Mutating a helical minibinder against carbonic anhydrase

The target, carbonic anhydrase: MMERFLAGNRRFVQGEFANNREYYYKVSLEQHPTLLWIGCSDSRVSPSIITDSRPGEIFVHRNIANIVAFNDGNLLAVLEYAIKHLKIPDIIVCGHYGCGGIQALDAGIEDPFITNWLLISQGALNTVNKTVGLSPIERHRRLVEENIRLQLKHLSLISIVRNARQDNGMPHLHGWVYDLDNGEISAVESMS

The starting binder, 88 residues long: MSRKERKEEILKEFRKLIKEYVEELENGEDPDYSLIDLLEEYGSDAESLADAHEILYEFYLEVKNPEAKEKIMKVLRQLHQRIDERLQ

Co-folded model of the target and the binder:
Amino acid sequence: MMERFLAGNRRFVQGEFANNREYYYKVSLEQHPTLLWIGCSDSRVSPSIITDSRPGEIFVHRNIANIVAFNDGNLLAVLEYAIKHLKIPDIIVCGHYGCGGIQALDAGIEDPFITNWLLISQGALNTVNKTVGLSPIERHRRLVEENIRLQLKHLSLISIVRNARQDNGMPHLHGWVYDLDNGEISAVESMS
Amino acid sequence: MSRKERKEEILKEFRKLIKEYVEELENGEDPDYSLIDLLEEYGSDAESLADAHEILYEFYLEVKNPEAKEKIMKVLRQLHQRIDERLQ
């Protein structure tokens, strides 16, 4: 059961790692990622796989529905490290169509921790509700996109992000959406 | 007064107001005023309110009294909602 994951790691060690020892040695000494990825915990959305990236290229934070909360100490520590120490030039909020968290936000859910977390996205739901005539599929896709826009706005307001952009002109902020149906990433919004 | 100095004065007033509010709650008092309305007298745009949210959260983390902690969390949720209103 858990053994299959350890067996997979043995294959990684005997294959990719062994065939690329110099690369993995260099990465073991330090990291120089050029992107901070703020994404969803959804098991189908793996940042490195869908961008064809190697270990060391992407600094990663994931949570349910790719939310940026002003009082999330975990995210705040990630942002502080990314900006002050790694000096990462670009941050993305990457959502995805078919997001279970966004579906729960729209339908309502009774799980107290998830419900409280999703309230941070309430503004996106309010925005989508202003549009009439959307099919359920169109409504879901629009809500995914509006949440990405909202979380990007939240990100721009966090003091360490805002101050760095005012003082240094970076990081640049981007909103991306991943489509589980075709594997494509599309831009939703950017903030220079 | 420069923009930077003005912001520093706003943050100083925010910390003062928030500290007083949190201390009243920790002492078992129930303030009969809106902290958010007072904060907005000094700064009411999304950026100022996000700063206020960060400061209030810093105090929240140190609060021991469970009843006070719960009341502060409700204010944090209201403040977040006000920020989102400014972003619309």
């Amino acid at each position: 059961m858990m053994e299959r994951f350890l067996a997979g790691n043995r294959r990684f060690v005997q294959g990719e790692f062994a065939n690329n020892r110099e690369y993995y040695y260099k990465v073991s000494l330090e990291q120089h990622p050029t992107l901070l990825w703020i994404g969803c915990s959804d098991s189908r959305v793996s940042p490195s796989i869908i961008t064809d990236s190697r270990p060391g290229e992407i600094f990663v934070h994931r949570n349910i529905a790719n939310i940026v909360a002003f009082n999330d100490g975990n995210l705040l520590a990630v942002l502080e490290y990314a900006i002050k120490h790694l000096k990462i030039p670009d941050i993305i909020v990457c959502g995805h169509y078919g997001c279970g968290g966004i579906q729960a936000l729209d339908a309502g859910i009774e799980d107290p921790f998830i419900t409280n977390w999703l309230l941070i996205s309430q503004g996106a739901l309010n925005t989508v509700n202003k549009t009439v005539g959307l099919s359920p599929i169109e409504r879901h896709r629009r809500l995914v996109e509006e949440n990405i826009r909202l979380q990007l706005k939240h990100l721009s307001l966090i003091s360490i992000v805002r101050n760095a952009r005012q003082d240094n002109g970076m990081p640049h902020l981007h909103g991306w959406v991943y489509d589980l149906d075709n594997g494509e990433i599309s831009a939703v919004e950017s903030m220079s | 007064m420069s923009r930077k100095e003005r912001k520093e004065e706003i943050l100083k007033e925010f910390r003062k107001l928030i500290k007083e509010y949190v201390e009243e709650l920790e002492n078992g008092e129930d303030p009969d005023y809106s902290l958010i309305d007072l904060l907005e007298e000094y700064g009411s745009d999304a950026e100022s309110l996000a700063d206020a949210h960060e400061i209030l959260y810093e105090f929240y983390l140190e609060v021991k009294n469970p009843e006070a902690k719960e009341k502060i969390m409700k204010v944090l949720r209201q403040l977040h909602q006000r920020i989102d209103e400014r972003l619309q």

The site on the target combined a loop carrying F70 and N71 with helical residues, among them I120, H154, L157, S159 and R162. The binder met it mainly with helices 3 and 4. From helix 3, H53 and Y57 lay against the loop, E54 reached target S159, and E47 and D51 formed salt bridges with target R162. From helix 4, H80 and I83 rested on target F70, D84 reached target H154, and L87 covered target K153 and L157.

All structures and binding changes here came from a computational model's assessment of each variant's interface, and none was measured. Each mutant was built on the best design so far, called the template, and compared with it.

The first mutation was H80Q, in helix 4, where the histidine lay against target F70 and I120. When H80Q was modeled, the stability of the complex was essentially unaffected. The glutamine kept F70, gave up I120 and formed a hydrogen bond with target H154, while binder A50 settled against target L157. The gains and the loss may have roughly cancelled. The starting design remained the template.

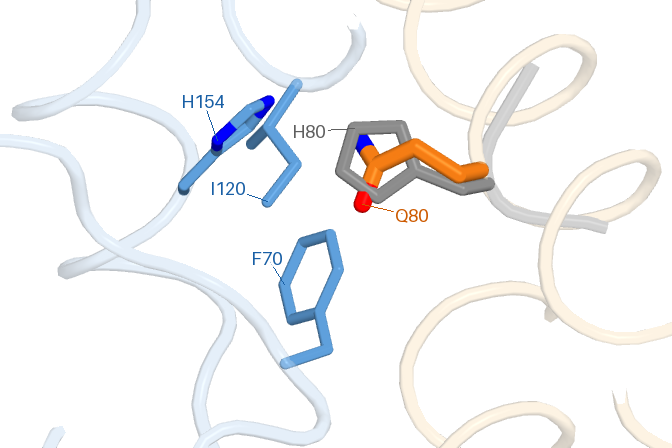
H80Q beside target F70, I120 and H154, with the old side chain in gray, the new one in orange and target residues in blue. These views use one predicted model apiece and draw its polar contacts as dashes; some don't hold up in repeat predictions, and the text doesn't count them.

D84R, a turn further along helix 4, replaced the aspartate that was hydrogen-bonded to target H154. By the model's reckoning, this mutant was a far weaker binder than the template. The model could not place it on the target with confidence, so there were no new contacts to read. A long, positive side chain was probably a poor substitute for a short carboxylate that could accept a hydrogen bond from histidine.

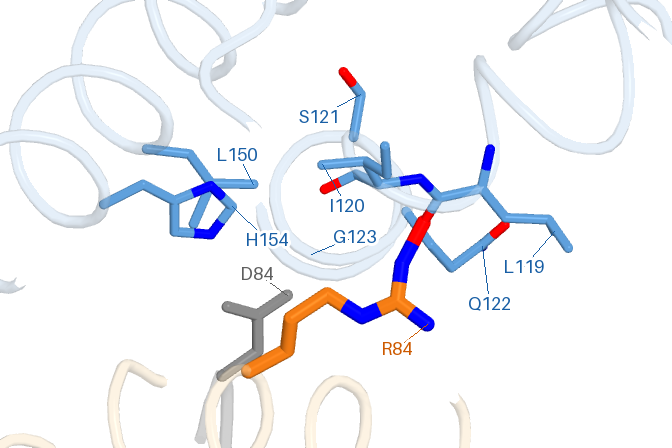
D84R with nearby target residues, including I120, G123, L150 and H154.

D84H put an imidazole ring in place of the same aspartate, opposite target H154. With this mutation, predicted binding suffered severely, and again no reliable arrangement of the complex emerged. Histidine is shorter than arginine and usually neutral, so charge reversal alone was unlikely to explain both results. The position seemed to need the small size of aspartate, its negative charge, or both.

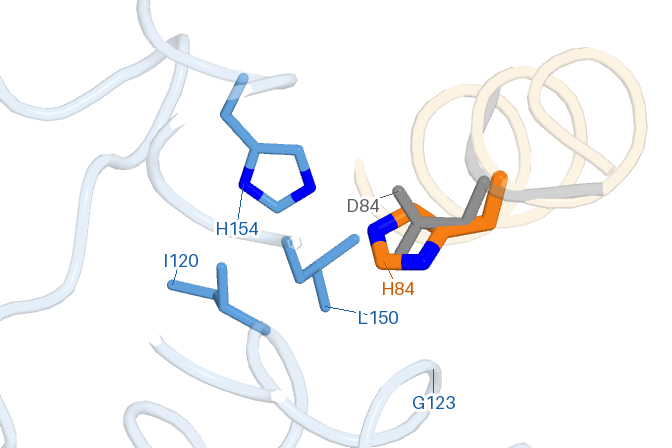
D84H among target I120, G123, L150 and H154.

E54L changed a helix 3 glutamate that lay against target S159 and was hydrogen-bonded to both its side chain and its backbone. Given E54L, computed binding to the target dropped. The leucine only grazed target F70, L76 and S159. A hydrocarbon side chain cannot make hydrogen bonds, and this one apparently found too little nonpolar contact to compensate.

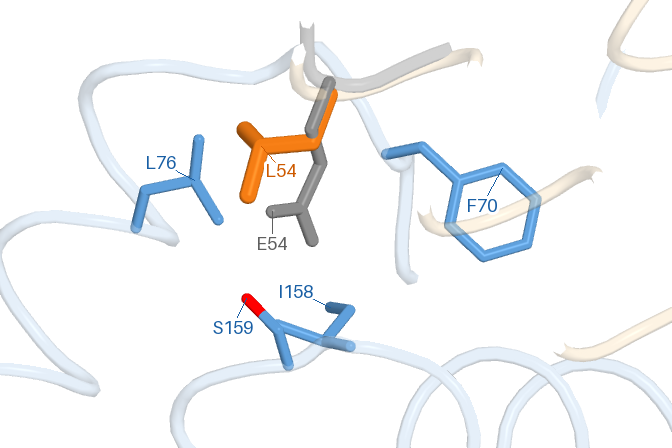
E54L with target F70, L76, I158 and S159.

E54D kept the charge of that partner of target S159 but shortened it by a methylene group. The mutation made predicted binding weaker. Aspartate still formed a hydrogen bond with S159, but lost the backbone bond and the close packing. Taken with the leucine result, this suggested that the position needed both a polar tip and the reach of glutamate.

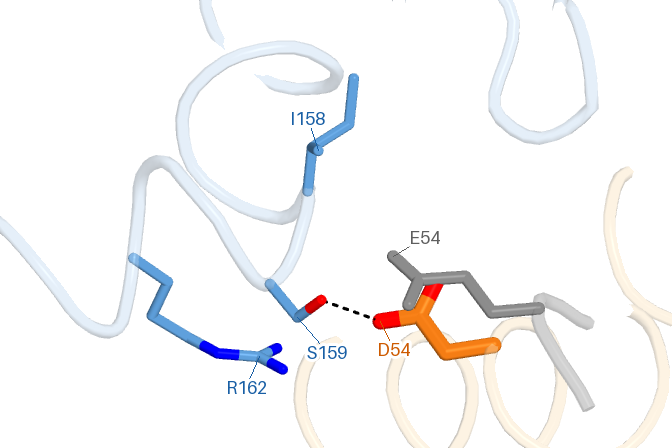
E54D with target I158, S159 and R162.

H53N exchanged a helix 3 histidine, which leaned on target F70 and N71, for a smaller amide. When it was modeled, the complex was about as stable as before, and the template did not change. Asparagine made only glancing contact with those loop residues, while binder A50 came to rest on F70. Either the histidine ring contributed little, or the new alanine contact offset its loss.

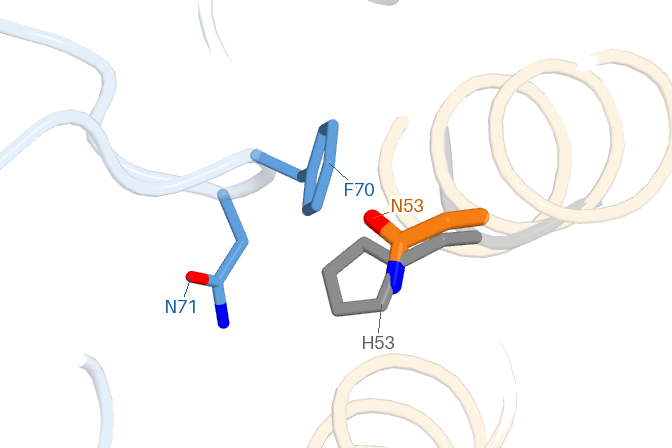
H53N beside target F70 and N71.

L76F altered the binder's own L76, in helix 4, which had no consistent contact with the target. The model judged this mutant a stronger binder than the template. The phenylalanine reached target N71. Elsewhere, binder A50 met target F70, and binder Y57 now lay against target G73 and formed a hydrogen bond with its backbone. The larger ring probably extended the interface and helped seat the binder on the loop. The L76F mutant became the template.

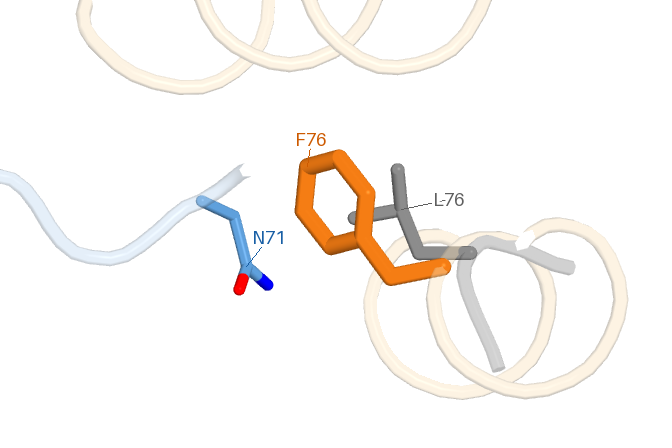
Binder mutation L76F beside target N71.

Y57S removed the ring from a helix 3 tyrosine that, in this template, covered target N71, G73 and L76 and was hydrogen-bonded to the G73 backbone. In the case of Y57S, modeled binding suffered. Serine did no more than brush N71. It retained a hydroxyl group, but was presumably too short to bring it to G73 or to fill the space left by the ring.

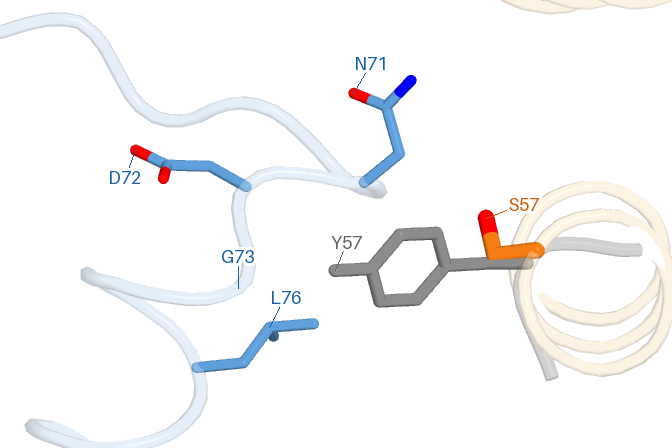
Y57S with target N71, D72, G73 and L76.

A46R placed a long, charged side chain in helix 3, where alanine had touched target L157. With A46R, the binder's predicted affinity fell. Arginine still lay against L157, so the contacts did not explain the loss. One possibility was that a bulky, charged group fitted less comfortably than a methyl group beside leucine.

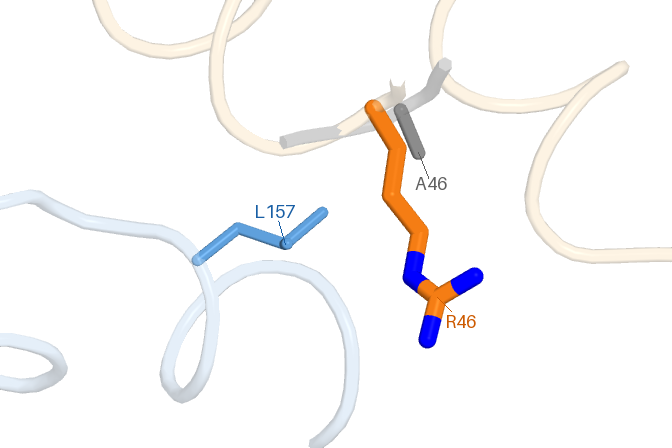
A46R beside target L157.

Y57F removed only the hydroxyl from the tyrosine that spanned target N71, G73 and L76 and bonded to the G73 backbone. It made computed binding no different to speak of, and tyrosine stayed. Phenylalanine lost the hydrogen bond but kept the packing against all of those residues, which suggested that the ring did most of the work.

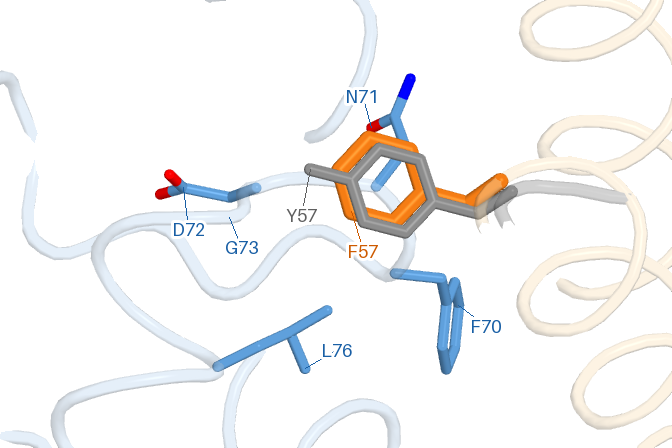
Y57F with target F70, N71, D72, G73 and L76.

Y57T substituted a small, branched alcohol for the same tyrosine over target N71, G73 and L76. When Y57T was modeled, the complex was greatly destabilized. Threonine kept contact with N71 alone. As with serine, loss of the broad aromatic surface was the likely cause. The contacts did not show why the penalty was larger here, although threonine's poor fit to helices may have contributed.

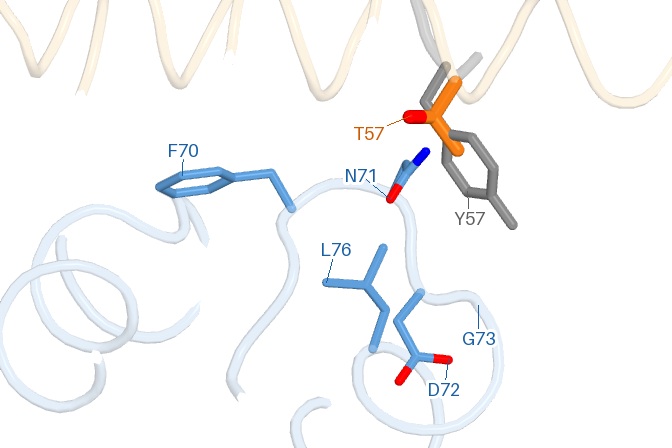
Y57T with target F70, N71, D72, G73 and L76.

H80Q was next made on the L76F template, where the histidine lay against target I120 and was hydrogen-bonded to its backbone. By the model's reckoning, the mutant bound more strongly than the template. Glutamine gave up that bond, formed one with target H154, and touched both F70 and I120 of the target. On the starting design, the same mutation had lost I120 and been neutral, so L76F may have shifted the binder enough for glutamine to gain H154 without that cost. A mutation's value can thus depend on its background. The template now carried L76F/H80Q.

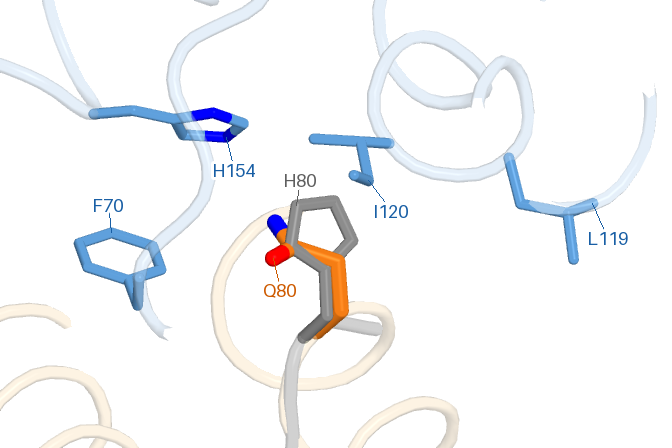
H80Q with target F70, L119, I120 and H154.

Y57F was then repeated on this template, in which the tyrosine still covered target N71, G73 and L76 and bonded to the G73 backbone. On this occasion, predicted binding was practically unaffected. Phenylalanine preserved the packing and added target D72, but made no hydrogen bond. The hydroxyl therefore looked dispensable in both backgrounds, though removing it brought no clear gain, and the template kept Y57.

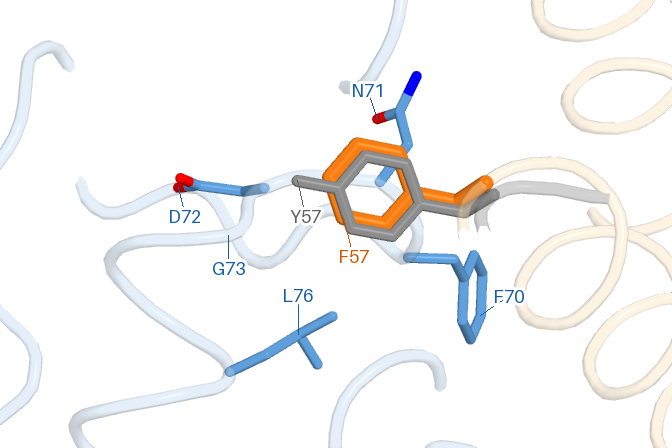
Y57F among target F70, N71, D72, G73 and L76.

E24A trimmed a helix 1 glutamate that had no lasting contact with the target. Given E24A, computed binding stayed about level, and the mutation was not kept. Alanine did not engage the target either, which probably explained the result. Binder E54 picked up a contact with target I158, to no evident benefit.

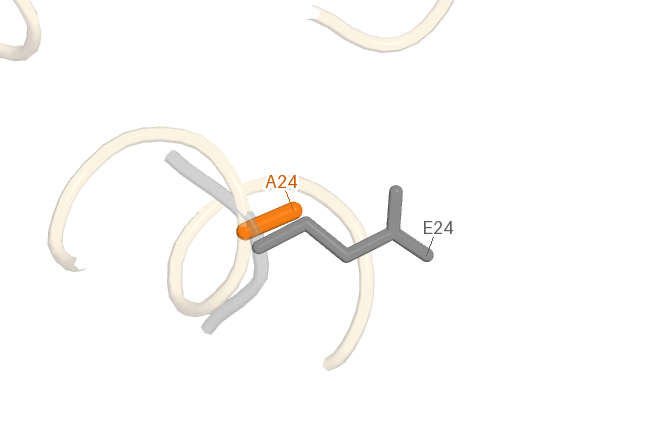
E24A, with no target residue near enough to be drawn.

H53V put a compact nonpolar side chain in helix 3, where histidine rested on target F70 and N71. The mutation made predicted binding stronger and was kept. Valine touched the same residues, and binder A50 lost its contact with target L157, so the contacts alone did not account for the gain. Valine plausibly offered the F70 ring a better hydrophobic partner, with no polar atoms to pull away from water. That reading also fitted the neutral result for asparagine, which had swapped one polar group for another on an earlier template.

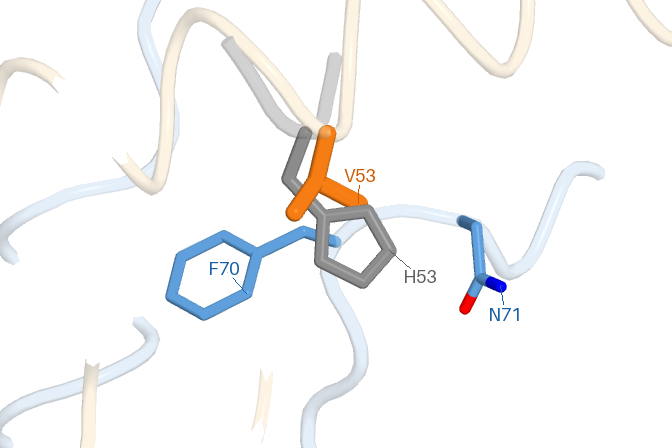
H53V beside target F70 and N71.

The best design overall was H53V/L76F/H80Q: MSRKERKEEILKEFRKLIKEYVEELENGEDPDYSLIDLLEEYGSDAESLADAVEILYEFYLEVKNPEAKEKIMKVFRQLQQRIDERLQ

It was predicted to bind far better than the starting design, and the model was confident of its interface. In this complex, binder Q80 lay against target I120 and kept its bond to H154, while binder R77 touched target L119.

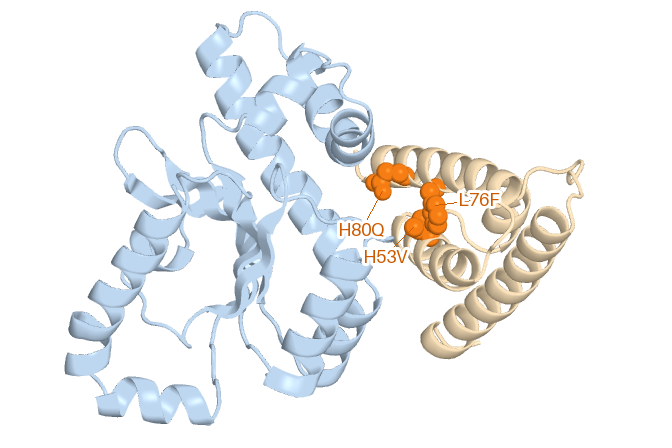
The whole final complex, with the target in pale blue, the binder in pale orange and the side chains from H53V/L76F/H80Q as orange spheres.

Taken together, the predictions favored a binder that covered the target's F70 and N71 loop with nonpolar and aromatic side chains. That meant a compact hydrophobic residue at binder position 53, phenylalanine at 76 and either tyrosine or phenylalanine at 57, with A50 and I83 also resting on F70. Beside this patch they favored polar groups of the right length: glutamate at 54 for target S159, and aspartate at 84 and, with F76 present, glutamine at 80 for target H154. The salt bridges from binder E47 and D51 to target R162, and the packing of binder L87 against target K153 and L157, persisted but were never tested. The changes to avoid, according to the model, were small polar residues at 57, leucine or a shorter acid at 54, arginine at 46, and arginine or histidine at 84.